Interviewer: One tyrosine stands out at this site, on a strand just after a loop of serines and glycines. It belongs to the target, a DUF493 domain-containing protein from a Verrucomicrobiota bacterium.

The target sequence is: MSEELKFPVVAHHRIIVNAEGRDDAQTKALFEGFDLVAPVTEANTSSGGKYVSYSLSVRFKDRAEMAKFDEQLKRVPGLKMVL

The starting minibinder, 64 residues long, is: NPEFEEYMKELKDFAKKVFKSIGKDLSFKEVKQLVELHVGNPEKFSEKEINEMAEKVLKLLKEQ

Predicted structure:
């Protein structure tokens, strides 16, 4: 059983989306309500142009905020994978 | 290149994430693209190094 996290915690994620159907503005807007340690940056494109990634670094004050983040992830246009 | 060896060691875990999130019916080209995004800064690596990582991931996906 996992022990209690000590808040605040900073989590780092890379979000991989399909390049076709992605929406940079919408994706950035989904995370505006969170404490971003760094801005949502940078759409790196795979060499074949099929995938794009965003980098996120978020400070969470409690588990409720983490749960809200997970809900926002589900809404990312073109979402393929979260690293 | 010490970063290359570190990524090579971790490709099993990366392949598991790819399998869980996307599946195993991926072309070499698609796997290579995912590896490039995974390393974040692929220009640090030679084309040969990127290809080796992609080949290992593809093999690991087939073993799932």
């Amino acid at each position: 059983m996992s022990e209690e996290l000590k808040f605040p915690v900073v989590a780092h994620h890379r979000i991989i989306v399909n390049a076709e159907g992605r929406d940079d503005a919408q994706t950035k807007a989904l995370f505006e309500g969170f404490d971003l340690v760094a801005p949502v940056t940078e759409a790196n494109t795979s060499s074949g142009g099929k995938y794009v990634s965003y980098s996120l670094s978020v400070r969470f004050k409690d588990r409720a905020e983490m749960a809200k983040f997970d809900e926002q992830l589900k809404r990312v246009p073109g979402l393929k994978m979260v690293l | 290149n010490p970063e290359f060896e570190e990524y090579m060691k971790e490709l099993k875990d990366f392949a598991k994430k790819v399998f869980k999130s996307i599946g195993k019916d991926l072309s070499f080209k698609e796997v290579k693209q995912l590896v490039e995004l995974h390393v974040g800064n692929p220009e640090k690596f030679s084309e040969k190094e990127i290809n080796e990582m992609a080949e290992k991931v593809l093999k690991l996906l087939k073993e799932q």

How do they meet?

Designer: That tyrosine is the target's Y51. The binder's second helix lies against it and the neighbouring loop, S46 to K50, while its first helix covers the target's K80, M81 and L83. All structures and effects here come from computation, with no experimental measurement.

Interviewer: What does F to E at position 14 of the binder do?

Designer: The variant is a poorer predicted binder than the start. F14, in the first helix, packs against the target's M81 and L83, and with glutamate there is no reliable pose. A charge probably suits that greasy patch badly.

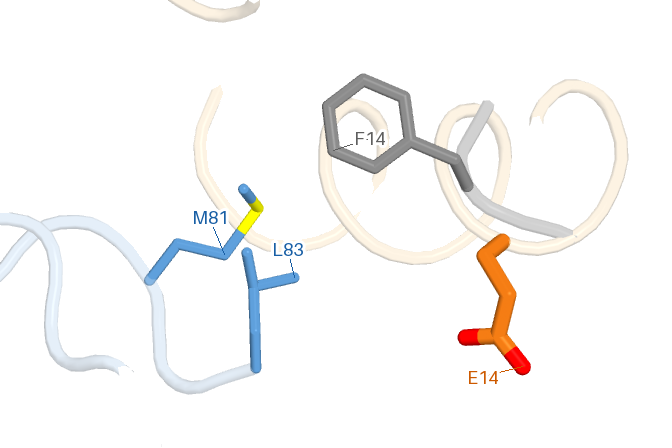
F to E at position 14, overlaid on the earlier pose near target M81 and L83, with the old side chain gray, the new one orange and target residues blue. These views use one predicted model apiece and draw its polar contacts as dashes; the text goes by what most predictions agree on, which may be fewer bonds.

Interviewer: And H to F at position 38?

Designer: It scores about level with the start, which stays the running best. This second-helix residue hydrogen bonds to the target's R14 through backbone, which either side chain allows. The binder's L37 gains a backbone bond to R14 too, without evident benefit.

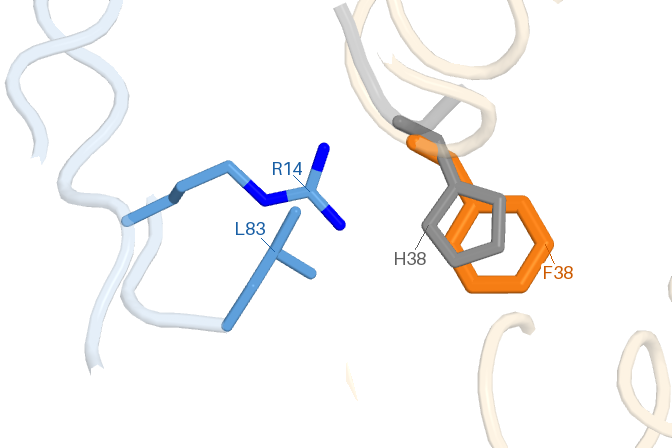
H to F at position 38, with target R14 and L83.

Interviewer: What about S to N at position 21?

Designer: Predicted binding is essentially unchanged, so it is not kept. Serine and asparagine, both small and neutral, rest on the target's M81 from the first helix.

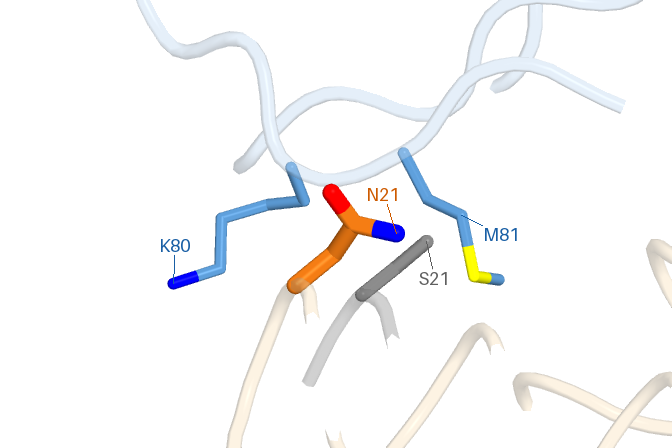
S to N at position 21, with target K80 and M81.

Interviewer: And S to E at position 21?

Designer: That is expected to be a weaker binder, and its placement is uncertain. Since asparagine is tolerated beside M81, glutamate's charge or extra length may be the trouble.

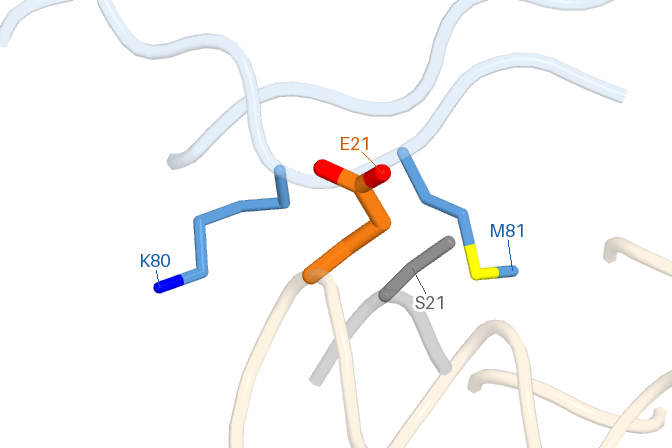
S to E at position 21, with target K80 and M81.

Interviewer: Suppose S to F at position 21 comes with I to S at position 22?

Designer: The pair scores below the running best, with no dependable pose. A bulky ring might crowd the target's M81, and serine removes the hydrocarbon that I22 lays against K80. Either could be responsible.

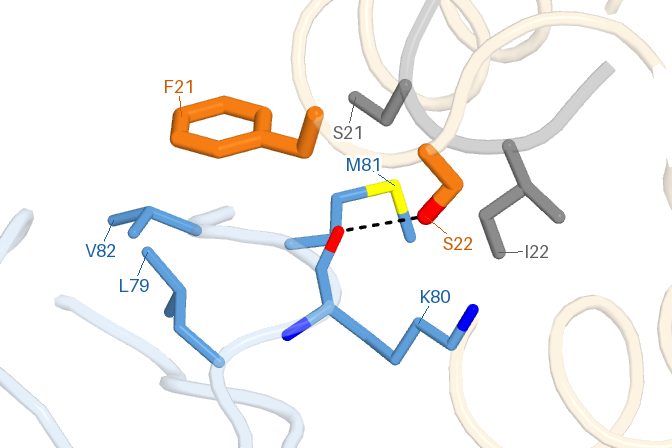
S to F at position 21 and I to S at position 22, with target L79 to V82.

Interviewer: How does Q to D at position 33 fare?

Designer: It scores about the same and is not kept. Q33, in the second helix, packs against the target's S46 and Y51. The aspartate variant has no trustworthy pose, so the tie says little about whether it fits.

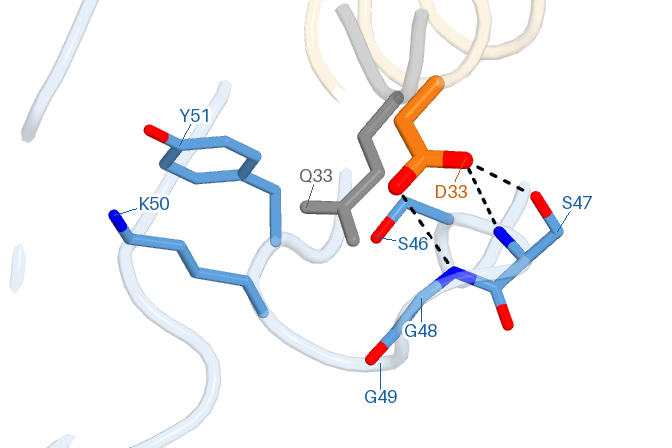
Q to D at position 33, with target S46 to Y51.

Interviewer: What about H to F at position 38 with P to Y at position 42?

Designer: This is a better predicted binder and becomes the running best. P42, in a binder loop, has no steady contact. Tyrosine there packs on the target's S46 and S47 and hydrogen bonds to the backbone of T45 and S47. F38 keeps its bond to R14, while the binder's Q33 gains one to S46 and L37 one to R14. Since F38 alone changes little, the tyrosine probably drives the gain, though it is never tried by itself.

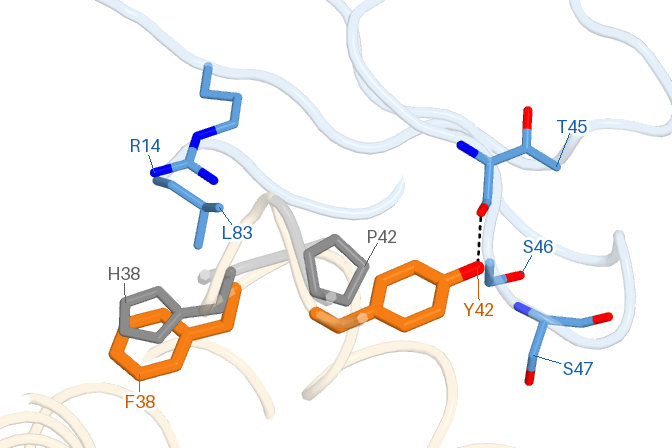
H to F at position 38 and P to Y at position 42, with target R14, T45, S46 and S47.

Interviewer: On that design, what does E to D at position 36 do?

Designer: It scores below the running best. From the second helix, E36 hydrogen bonds to both the side chain and backbone of the target's S47. Aspartate keeps the charge but may fall short of them, and the pose becomes uncertain.

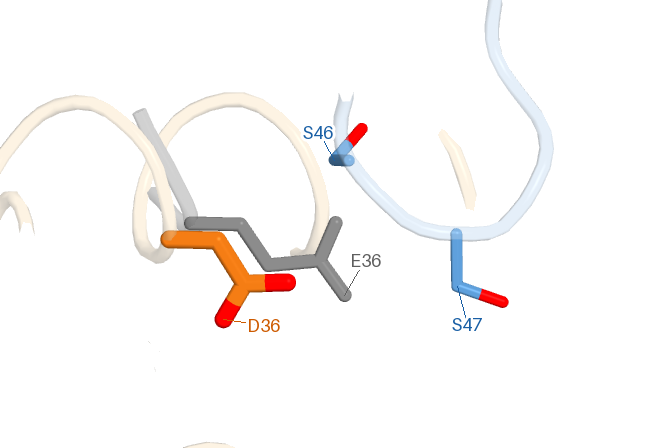
E to D at position 36, with target S46 and S47.

Interviewer: And E to A at position 30?

Designer: That is expected to be a much weaker binder. E30, also in the second helix, forms a salt bridge with the target's K50. Alanine cannot pair with lysine, which plausibly explains why no convincing pose remains.

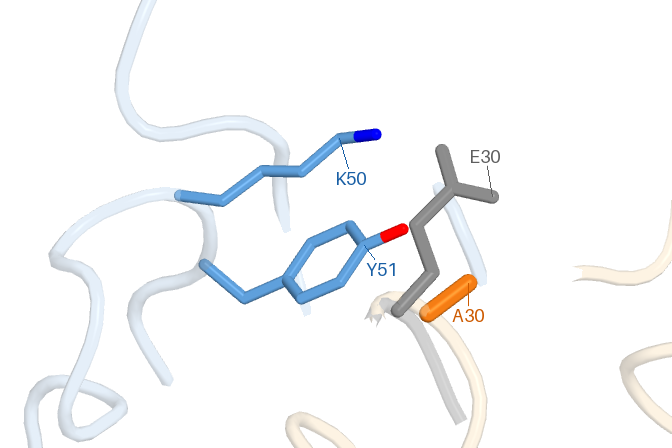
E to A at position 30, overlaid on the earlier pose near target K50 and Y51.

Interviewer: How about I to F at position 22 with E to R at position 36?

Designer: The variant is a poorer predicted binder, without a settled pose. Phenylalanine may be too large where I22 meets the target's K80, and arginine cannot accept hydrogen bonds from S47 as glutamate can. Their effects cannot be separated.

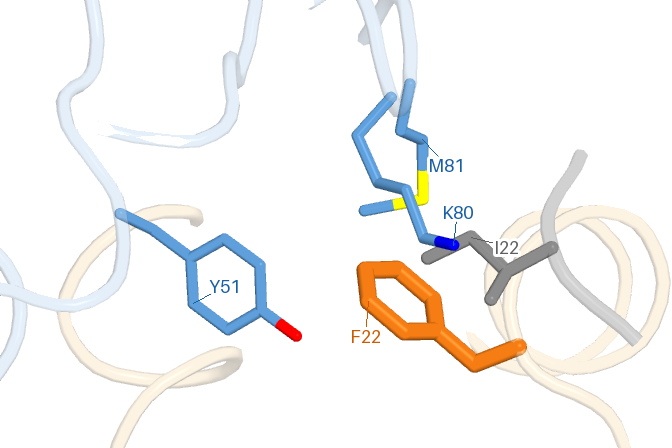
I to F at position 22, with target Y51, K80 and M81.

Interviewer: What happens with Q to K at position 33?

Designer: It scores far below the running best. By now Q33 hydrogen bonds to the target's S46 and the backbone of G48 and K50. An amide both donates and accepts, whereas lysine only donates and brings positive charge near K50. That may be why the model cannot place it reliably.

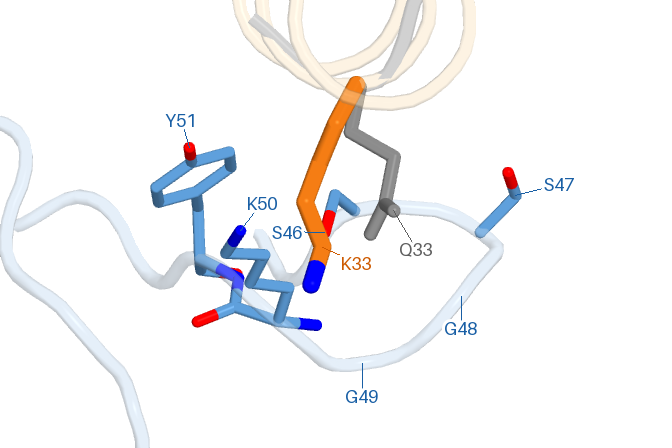
Q to K at position 33, overlaid on the earlier pose near target S46 to Y51.

Interviewer: And F to W at position 14 with E to Q at position 30?

Designer: Together they give a much poorer predicted binder with no reliable pose. Tryptophan may overfill the space by the target's M81 and L83, and glutamine gives up the salt bridge to K50. Neither can be singled out.

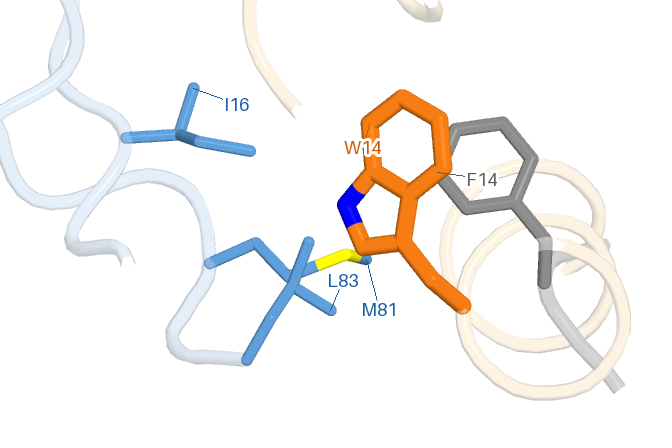
F to W at position 14, with target I16, M81 and L83.

Interviewer: What does F to V at position 19 do?

Designer: It scores above the running best and takes its place. Neither residue at this first-helix position touches the target steadily, so contacts do not explain it. The binder's own helices might pack differently.

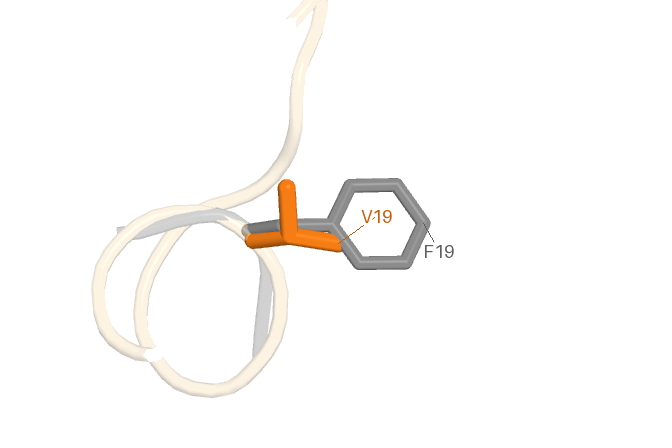
F to V at position 19, with no target residue close enough to draw.

Interviewer: What about K to L at position 17 with K to P at position 44?

Designer: That is expected to be a far weaker binder, and its pose is doubtful. K17, in the first helix, only grazes the target's M81, V82 and L83. The binder's K44 lies in a loop with no steady contact, though proline could bend it. This pair cannot show which matters.

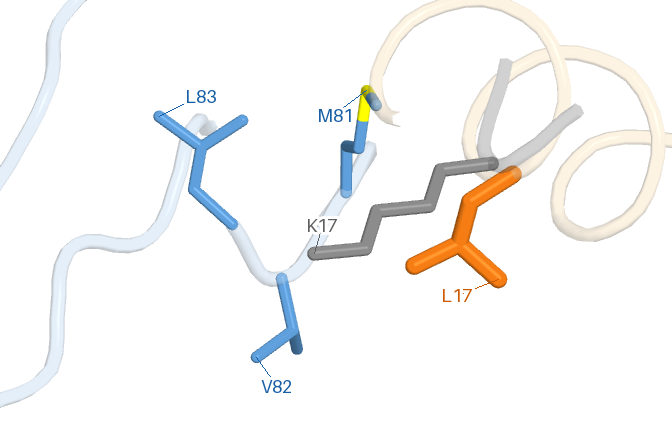
K to L at position 17, overlaid on the earlier pose near target M81, V82 and L83.

Interviewer: And E to D at position 30?

Designer: It is expected to be a stronger binder and becomes the running best. Aspartate keeps both the packing and the salt bridge with the target's K50. The shorter acid may hold that pairing with less flexibility, although the contacts themselves show no difference.

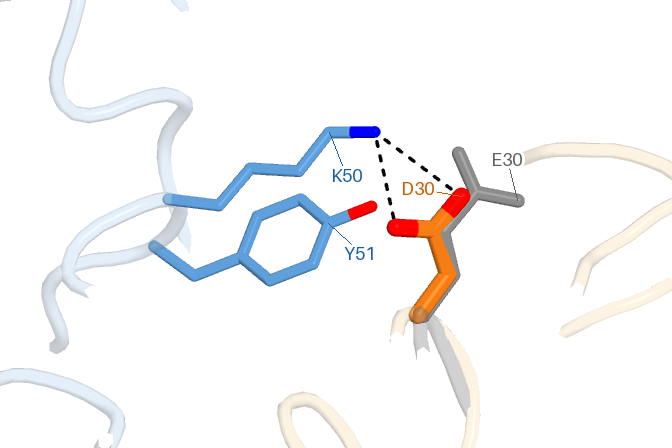
E to D at position 30, with target K50 and Y51.

Interviewer: How does K to Y at position 17 fare with Q to R at position 33?

Designer: The pair scores far below the running best, with no credible pose. Q33 now also bonds to the backbone of the target's G49, and arginine probably fits that loop badly, as lysine seems to. But the tyrosine beside M81 to L83 could contribute.

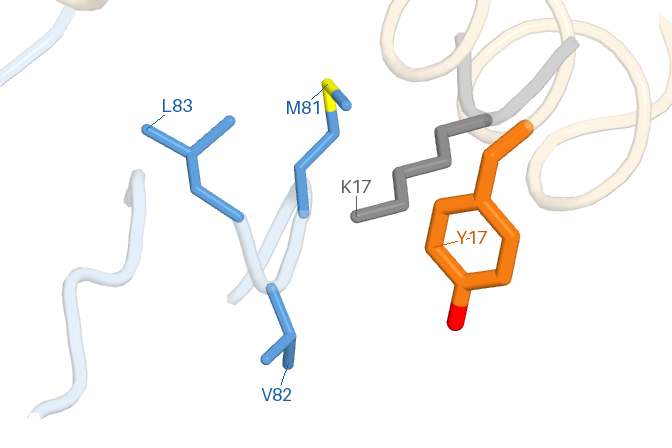
K to Y at position 17, overlaid on the earlier pose near target M81, V82 and L83.

Interviewer: And K to L at position 17 alone?

Designer: It is a much poorer predicted binder, again without a firm pose, so this mutation is costly by itself. K17's faint contacts do not explain that. Its charge might favor the carboxylate ending the target chain at L83, but that is conjecture.

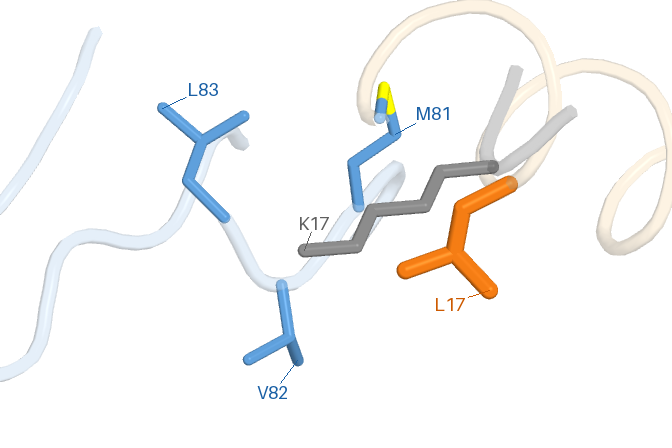
K to L at position 17, overlaid on the earlier pose near target M81, V82 and L83.

Interviewer: What about F to M at position 14 with G to Q at position 40?

Designer: That scores far below the running best. Methionine loses F14's steady packing on the target's M81 and L83. In the binder's loop, G40's backbone bond to the target's N44 gives way to a glutamine that just brushes R14. F38 gains packing on L83, but L34 loses I16, and Y42 loses S46 and its bond to the S47 backbone. The binder seems to shift, through either mutation or both.

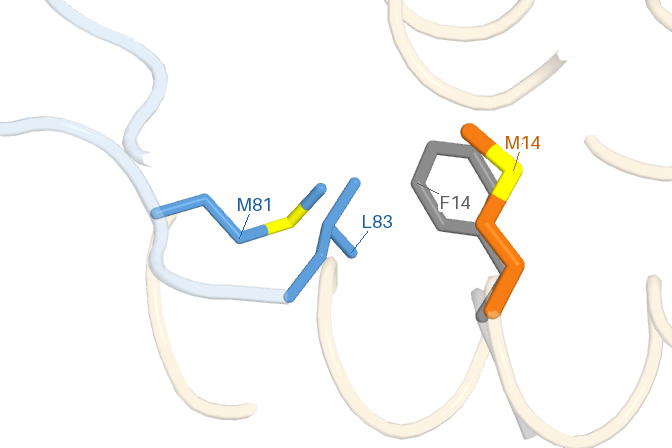
F to M at position 14, with target M81 and L83.

Interviewer: And Q to R at position 33 with N to L at position 41?

Designer: The variant is expected to be a much weaker binder and cannot be placed with confidence. Arginine again replaces the amide that bonds to the target's loop, making it the likelier cause. Still, N41, a loop residue lightly touching the target's N44, changes too.

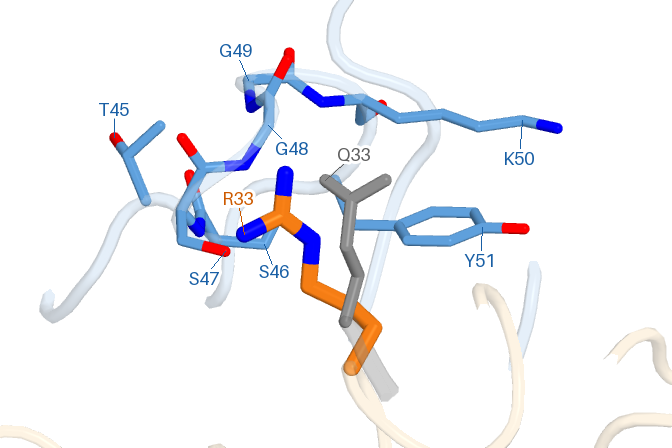
Q to R at position 33, overlaid on the earlier pose near target T45 to Y51.

Interviewer: Which design is best overall?

Designer: The one carrying F to V at position 19, E to D at position 30, H to F at position 38 and P to Y at position 42. It is a far better predicted binder than the start, with a confidently modelled interface.

Its sequence is: NPEFEEYMKELKDFAKKVVKSIGKDLSFKDVKQLVELFVGNYEKFSEKEINEMAEKVLKLLKEQ

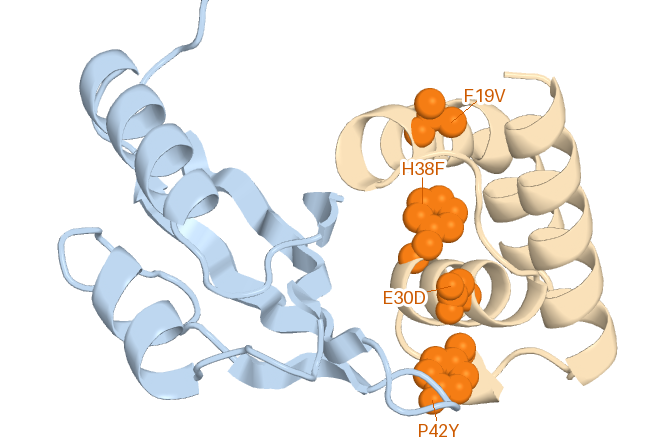
The final complex, with the target pale blue, the binder pale orange and side chains that differ from the start as orange spheres.

Interviewer: So what does this target want from a binder?

Designer: The predictions favor precise polar partners around the target's loop: an acid at binder position 30 for K50, preferably aspartate, glutamine at 33 for S46 and the loop backbone, glutamate at 36 for S47, and tyrosine at 42 against T45 to S47. They favor hydrophobic cover from F14, V18 and I22 over the target's K80, M81 and L83, with a small neutral residue at 21. L34 and L37 pack on the target's I16 and Y51, though neither is varied. Lysine at 17 and valine at 19 are favored for unclear reasons, and glycine at 40 looks worth keeping. The predictions argue against glutamate at 14 or 21, positive charge at 33, leucine at 17, shortening the acid at 36 and losing the acid at 30.